Mutations in a minibinder against a Fis family transcriptional regulator

The target is a Fis family transcriptional regulator from Burkholderiaceae.

Target sequence: MVRTIPFSQRSQTGRPRRSKSMLLPIPRAVANELALQVHLALAALRRGGTGDDARALLHAHVLAQSIAEAGYGVLEPEQVRAADAALIACFERGNTGGGWQLDEAGFEAVAQLVNVYDRQLQGAPLWALTEASERLERMGAGETSQQALRKSA

Starting binder: DPDERAFRLIASYVRRLAGYSPEEAAALFEDLLGFARSRYRDRGVSPEKIERYARRLEALYRRVMAQ

A model of the two together, with the target as the first chain:
Amino acid sequence: MVRTIPFSQRSQTGRPRRSKSMLLPIPRAVANELALQVHLALAALRRGGTGDDARALLHAHVLAQSIAEAGYGVLEPEQVRAADAALIACFERGNTGGGWQLDEAGFEAVAQLVNVYDRQLQGAPLWALTEASERLERMGAGETSQQALRKSA
Amino acid sequence: DPDERAFRLIASYVRRLAGYSPEEAAALFEDLLGFARSRYRDRGVSPEKIERYARRLEALYRRVMAQ
Repeated sequence: MVRTIPFSQRSQTGRPRRSKSMLLPIPRAVANELALQVHLALAALRRGGTGDDARALLHAHVLAQSIAEAGYGVLEPEQVRAADAALIACFERGNTGGGWQLDEAGFEAVAQLVNVYDRQLQGAPLWALTEASERLERMGAGETSQQALRKSA
Repeated sequence: DPDERAFRLIASYVRRLAGYSPEEAAALFEDLLGFARSRYRDRGVSPEKIERYARRLEALYRRVMAQ
């Protein structure tokens, strides 16, 4: 059930109303392609991978959290913490030349996240994805994503 | 064509296998191939078309590892 937005909210105070297309999920073919990208990055990290693979999963992790905060998909605090720990360890190892591989526990934690994100891509409305993407971009505007991740650890 | 776009994306990961040892590359290729078959099947792609994509990936893998 959608709750009524309080009277003082955005559509009456100067923010543009969302178009009806923003209330619908993105096209299925686009959602499938985006999901495929993160699943492939995860598969690569099982046996090696690259920093770009890890970055793709970091971005998916940030997006999934933002979309869940918007009300679409469920991420338990324990899932978020486990994925955080796995990605932090992955970046620390990769940045020191030790490879980008996820260990078994880290792979499982990030896989659960990727499954949530995949479902969000299939069913969340475009406005939720857009707001999540804009939030991710703002995180990068003042610092690099890698520096921001390290500081948040 | 979404099926062809998916193939090209998977193929880009197969091309990266040249940077692995032969043993690691073989293991990762089997993971990628199994994943590709599963994703195409879930999307309703016919078994015949899936096998054509799989054969194209296998041919690419052999070329990559022969270099």

Every structure and effect on binding described here is a computer prediction, and none has been measured.

What happens if the binder's first helix takes L to V at position 9 and Y to F at position 13? By the model, this variant is less likely to bind than the start, which remains the incumbent. Binder L9 rests against target L36 and Q37, while binder Y13 covers target L40, A41 and A44 and hydrogen-bonds to D53. Valine is shorter and phenylalanine lacks the hydroxyl, but the variant cannot be placed reliably, so the cause is uncertain.

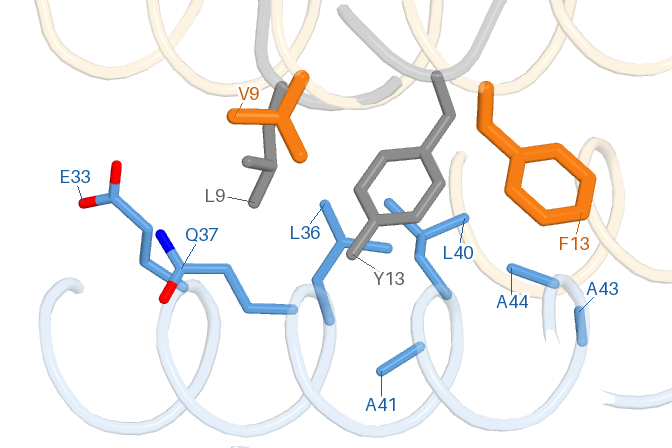
L to V at position 9 and Y to F at position 13 near target L36, Q37, L40 and A44, with old side chains gray, new ones orange and target residues blue. Here and below, any dashes link polar atoms that lie close in one sampled model; the text counts only contacts that most of the models share.

How about L to S at position 28 and R to H at position 39, in the second helix? Binding becomes far more likely in the model, and both mutations pass into the new incumbent. Binder L28 touched target A43, whereas S28 hydrogen-bonds to target R47. Binder position 39 trades a salt bridge with target D118 for packing against N32 and L36. The pair may seat this helix better along the target's, though neither mutation can be credited alone.

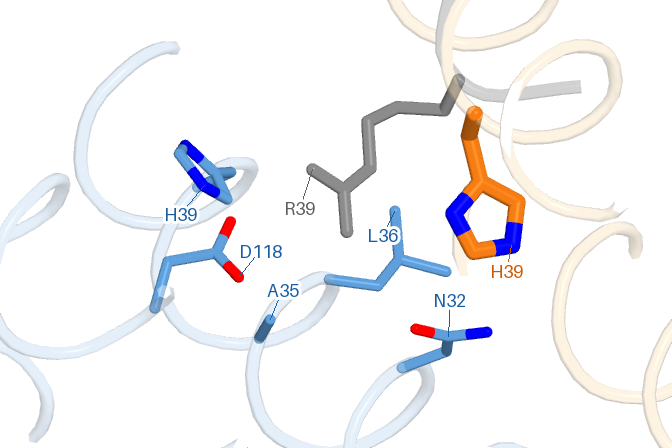
R to H at binder position 39, with target N32, L36 and D118.

What comes of R to Y at position 5 with Y to F at position 13? The model finds this variant far less likely to bind than the incumbent. It removes the charge that pairs binder R5 with target E33 and the hydroxyl that reaches target D53. Losing both may unsettle the first helix, but there is no dependable bound structure to confirm it.

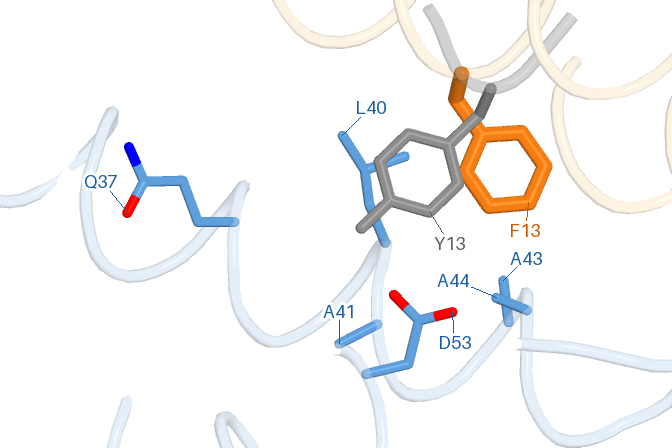
Y to F at position 13, beside target L40, A41, A44 and D53.

And R to H at position 5 with H to I at position 39? The predicted chance of binding falls. Binder H5 still touches and hydrogen-bonds to target E33, but the salt bridge is gone, and binder I39 keeps no lasting hold on target N32 or L36. Either loss could be responsible.

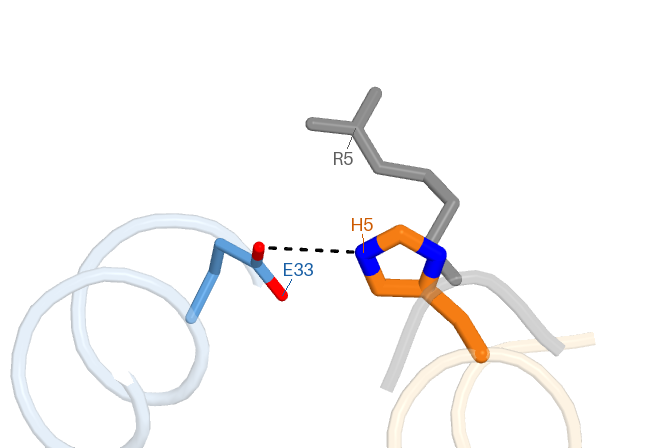
R to H at position 5, opposite target E33.

How does the second helix take D to G at position 31 and D to A at position 42? This variant is far less likely to bind, by the model. Binder D31 forms a salt bridge with target R47 that glycine cannot replace, while position 42 has no stable target contact before or after. The lost bridge is a plausible cause, as is glycine's tendency to loosen a helix.

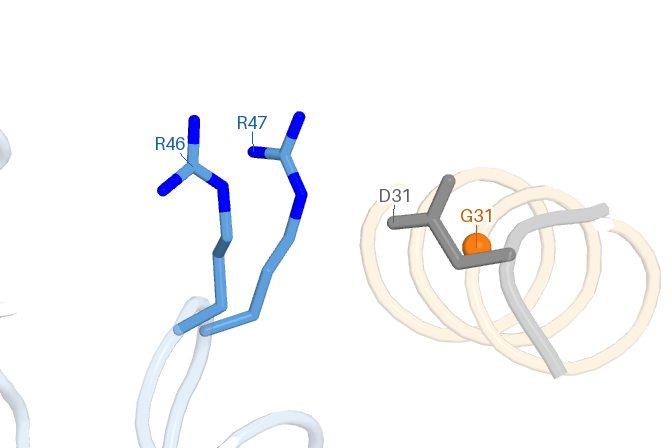
D to G at position 31, near target R46 and R47.

What does Y to Q at position 13 do alone? It makes binding far less likely in the model. Glutamine reaches target L40 but gives up A41, A44 and the hydrogen bond to D53, and binder L9 also slips off target L40. A flexible polar side chain seems a poor substitute for a broad ring over this nonpolar patch.

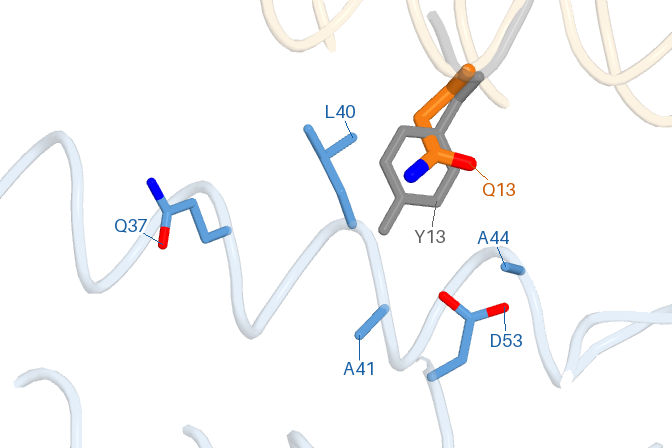
Y to Q at position 13, with target L40, A41, A44 and D53.

Where do L to A at position 9 and I to V at position 10 lead? The model rates the variant less likely to bind. In the incumbent, both residues press against target L36 and L40, and binder L9 also meets target Q37. The alanine only grazes Q37 and L40, and the valine only brushes the leucines, suggesting that these positions need longer side chains.

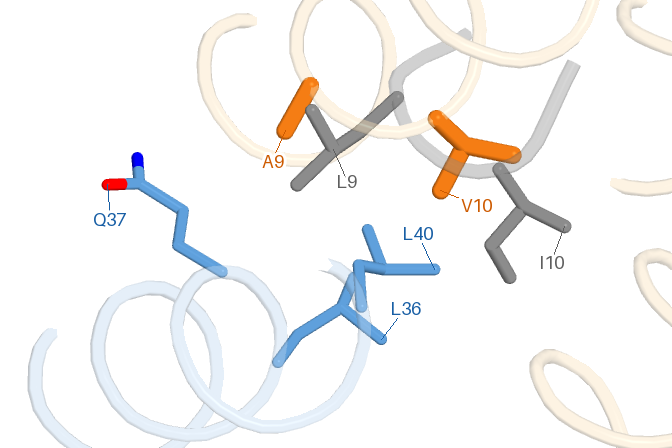
L to A at position 9 and I to V at position 10, facing target L36, Q37 and L40.

What about R to Y at position 43? Binding is predicted to be less likely. Tyrosine keeps the arginine's contact with target N32 and adds A29, but binder F35 leaves target L36, H39 and L40 for A43. A gain at the edge appears to come at the expense of central packing.

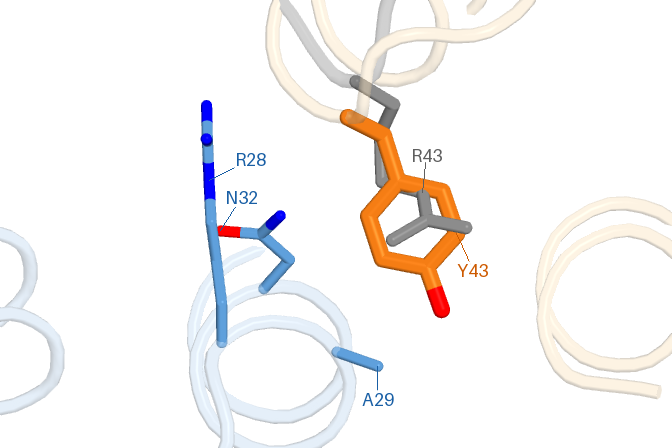
R to Y at position 43, near target R28, A29 and N32.

How does R to Y at position 16 fare with D to G at position 31? By the model, the pair is far less likely to bind. The incumbent's salt bridges from binder R16 to target D53 and from binder D31 to target R47 both become impossible. That may explain the result, although no trustworthy complex emerges to show what the new residues do.

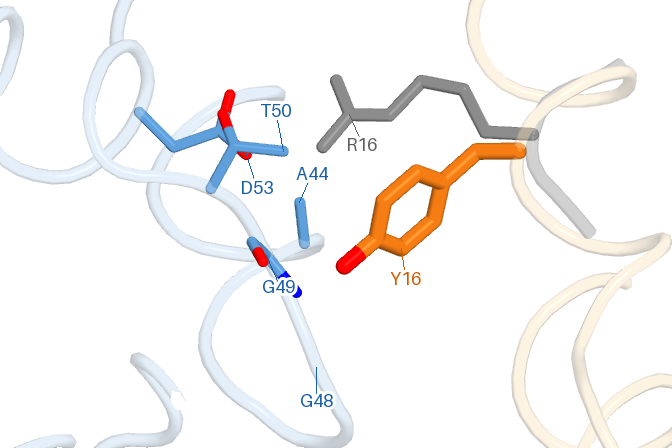
R to Y at position 16 near target G49, T50 and D53, with the variant laid onto the incumbent's pose.

What follows from R to E at position 5 and L to M at position 9? The modelled likelihood of binding drops. Methionine preserves the leucine's contacts with target L36, Q37 and L40, but binder E5 no longer engages target E33. Placing one acid near another is the more evident problem, though the mutations are not tested separately.

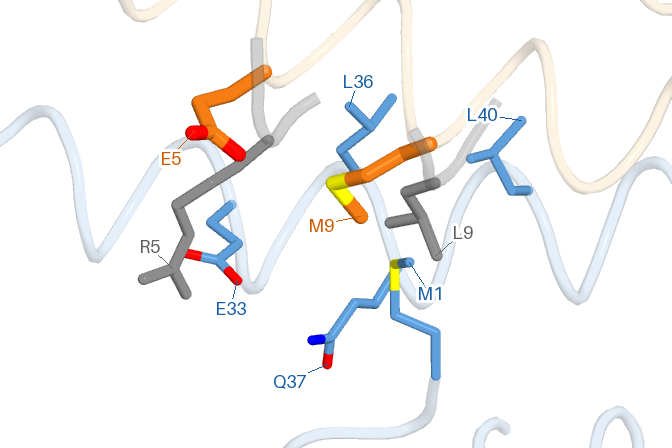
R to E at position 5 and L to M at position 9, with target E33, L36, Q37 and L40.

What is the effect of D to T at position 31 by itself? The variant is less likely to bind, according to the model. Threonine skims target A43 in place of the salt bridge to R47. Elsewhere, binder I10, A27 and F35 lose contact with target L40, R47 and L36, respectively, so the aspartate probably helps hold the wider interface in position.

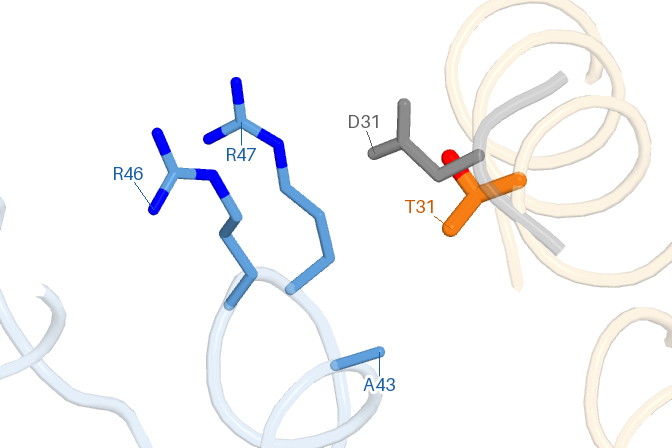
D to T at position 31, beside target A43, R46 and R47.

And if P to F at position 2 accompanies R to Y at position 16? Predicted binding becomes far less likely. Binder P2 has only a glancing contact with target A29, whereas binder R16 pairs with target D53. The variant has no reliable placement, but both variants carrying Y16 fare badly, which points toward that salt bridge without isolating it.

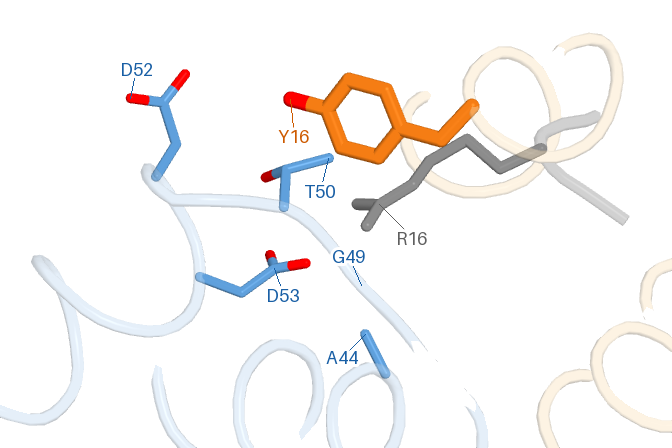
R to Y at position 16, near target T50, D52 and D53.

What does F to V at position 35 bring? This variant is more likely to bind, by the model, and becomes the incumbent, carrying V35 alongside S28 and H39. The phenylalanine lay against target L36, H39 and L40, and valine keeps just H39 and L40. The contacts alone do not explain the gain; perhaps a smaller side chain lets the helices settle together more easily.

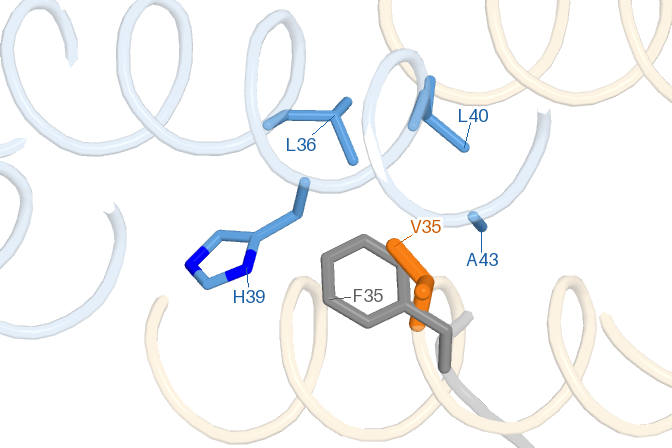
F to V at position 35, facing target L36, H39 and L40.

How do S to F at position 28 and H to Y at position 39 compare? The model sees about the same chance of binding, so the incumbent stays. Binder F28 exchanges the hydrogen bond to target R47 for packing across A43, A44 and R47, while binder A27 loses touch with that arginine. Binder Y39 meets target N32 and L36 as histidine did. Gains and losses may roughly cancel.

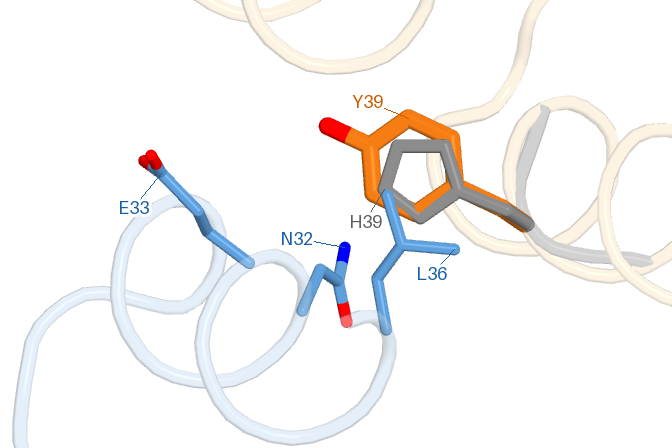
H to Y at binder position 39, with target N32, E33 and L36.

What of Y to N at position 20, in the binder's loop, with V to Q at position 35? The result is less likely to bind in the model. Binder Y20 leaned on target R47, and asparagine finds no lasting partner. Binder Q35 retains the valine's contacts with target H39 and L40 but brings a polar amide beside a leucine. Both mutations could contribute.

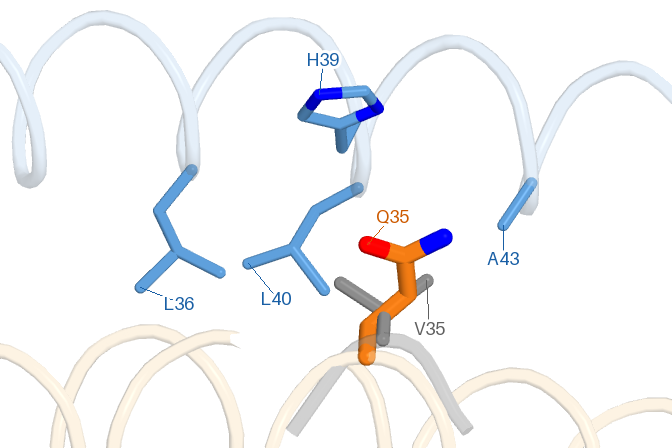
V to Q at position 35, near target L36, H39 and L40.

What happens with R to K at position 5 and A to K at position 27? The predicted likelihood of binding hardly moves, and neither mutation is kept. Binder K5 preserves the salt bridge to target E33, and binder K27 lies against target R47 as alanine did. Position 5 seems to need a positive charge more than arginine specifically.

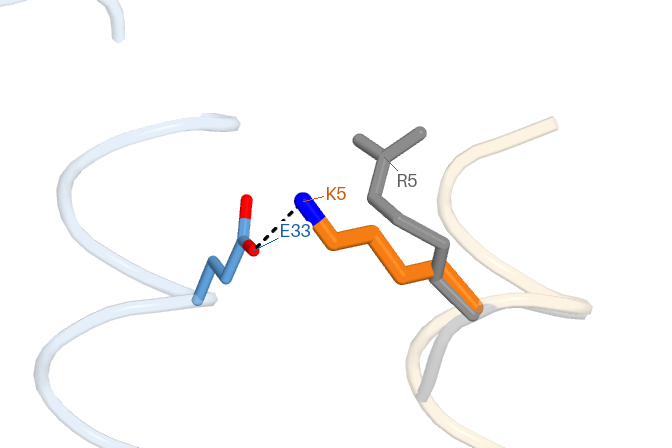
R to K at position 5, opposite target E33.

How about D to P at position 42 and R to S at position 43? By the model, this variant is about as likely to bind as the incumbent, which stands. Proline drops the aspartate's faint contact with target N32, and serine hydrogen-bonds to N32 where arginine rested against it. This part of the binder appears tolerant, even of a residue that often disrupts helices.

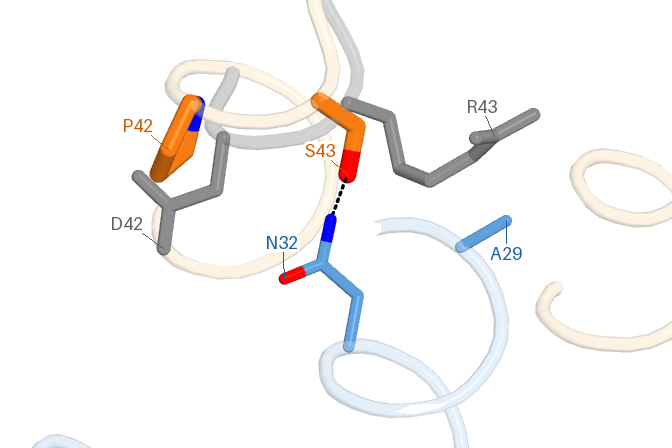
D to P at position 42 and R to S at position 43, near target A29 and N32.

What results from A to Y at position 6 with Y to F at position 13? The modelled chance of binding is essentially unchanged, and the incumbent holds. Where alanine grazed target L36, binder Y6 lies against target N32, E33 and L36 and hydrogen-bonds to N32 and the backbone of A29. Binder F13 still covers target L40, A41 and A44 but loses the bond to D53. Binder R43 gains a hydrogen bond to target N32, while binder Y20 and S28 let go of target R47. The new contacts may offset the lost ones.

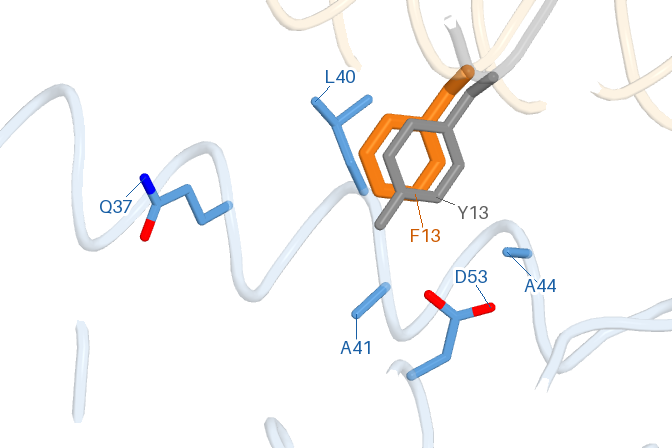
Y to F at position 13, with target Q37, L40, A41, A44 and D53.

And A to W at position 6 with Y to M at position 13? The model judges this variant far less likely to bind. Binder W6 reaches target N32 and L36, but M13 keeps only target L40 of the tyrosine's partners. Binder L9 loses target L40 and gains E33, binder R43 bonds to target N32 and D118, and binder Y20 and S28 again release target R47. The contrast with the preceding variant suggests that the ring at position 13 matters, although position 6 differs too.

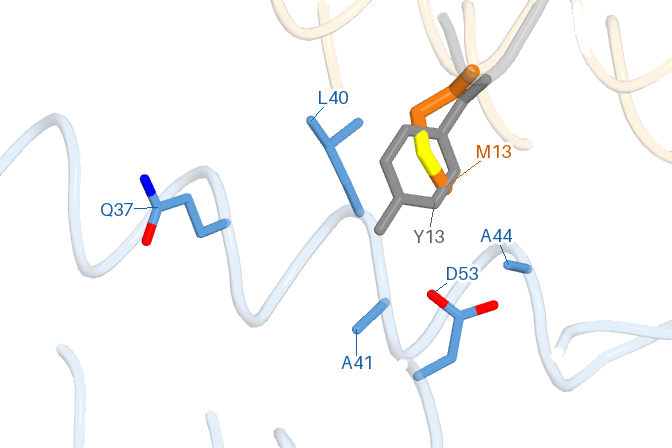
Y to M at position 13, beside target L40, A41, A44 and D53.

The best design overall carries L to S at position 28, F to V at position 35 and R to H at position 39. By the model it is far more likely to bind than the start, and its interface is predicted with confidence.

Final binder: DPDERAFRLIASYVRRLAGYSPEEAAASFEDLLGVARSHYRDRGVSPEKIERYARRLEALYRRVMAQ

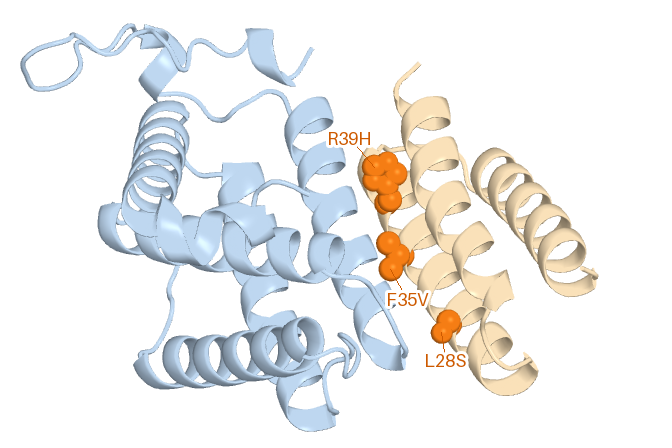
The whole final complex, with the target pale blue, the binder pale orange and the side chains that differ from the start as orange spheres.

What, then, does this target want from a binder? The predictions favor a nonpolar center over target L36, L40, A41 and A44, built from long hydrophobic side chains at binder positions 9 and 10, an aromatic ring at 13 and a compact valine at 35. Around it they favor complementary charges: arginine or lysine at 5 for target E33, arginine at 16 for target D53, and aspartate at 31 for target R47, which binder Y20 also contacts. Serine at binder position 28 with histidine at 39 serves well, as does phenylalanine with tyrosine. The predictions argue against removing those charges, shortening 9 and 10 together, giving up the ring at 13, or placing tyrosine at 43, where an added outer contact comes with a loss of central packing.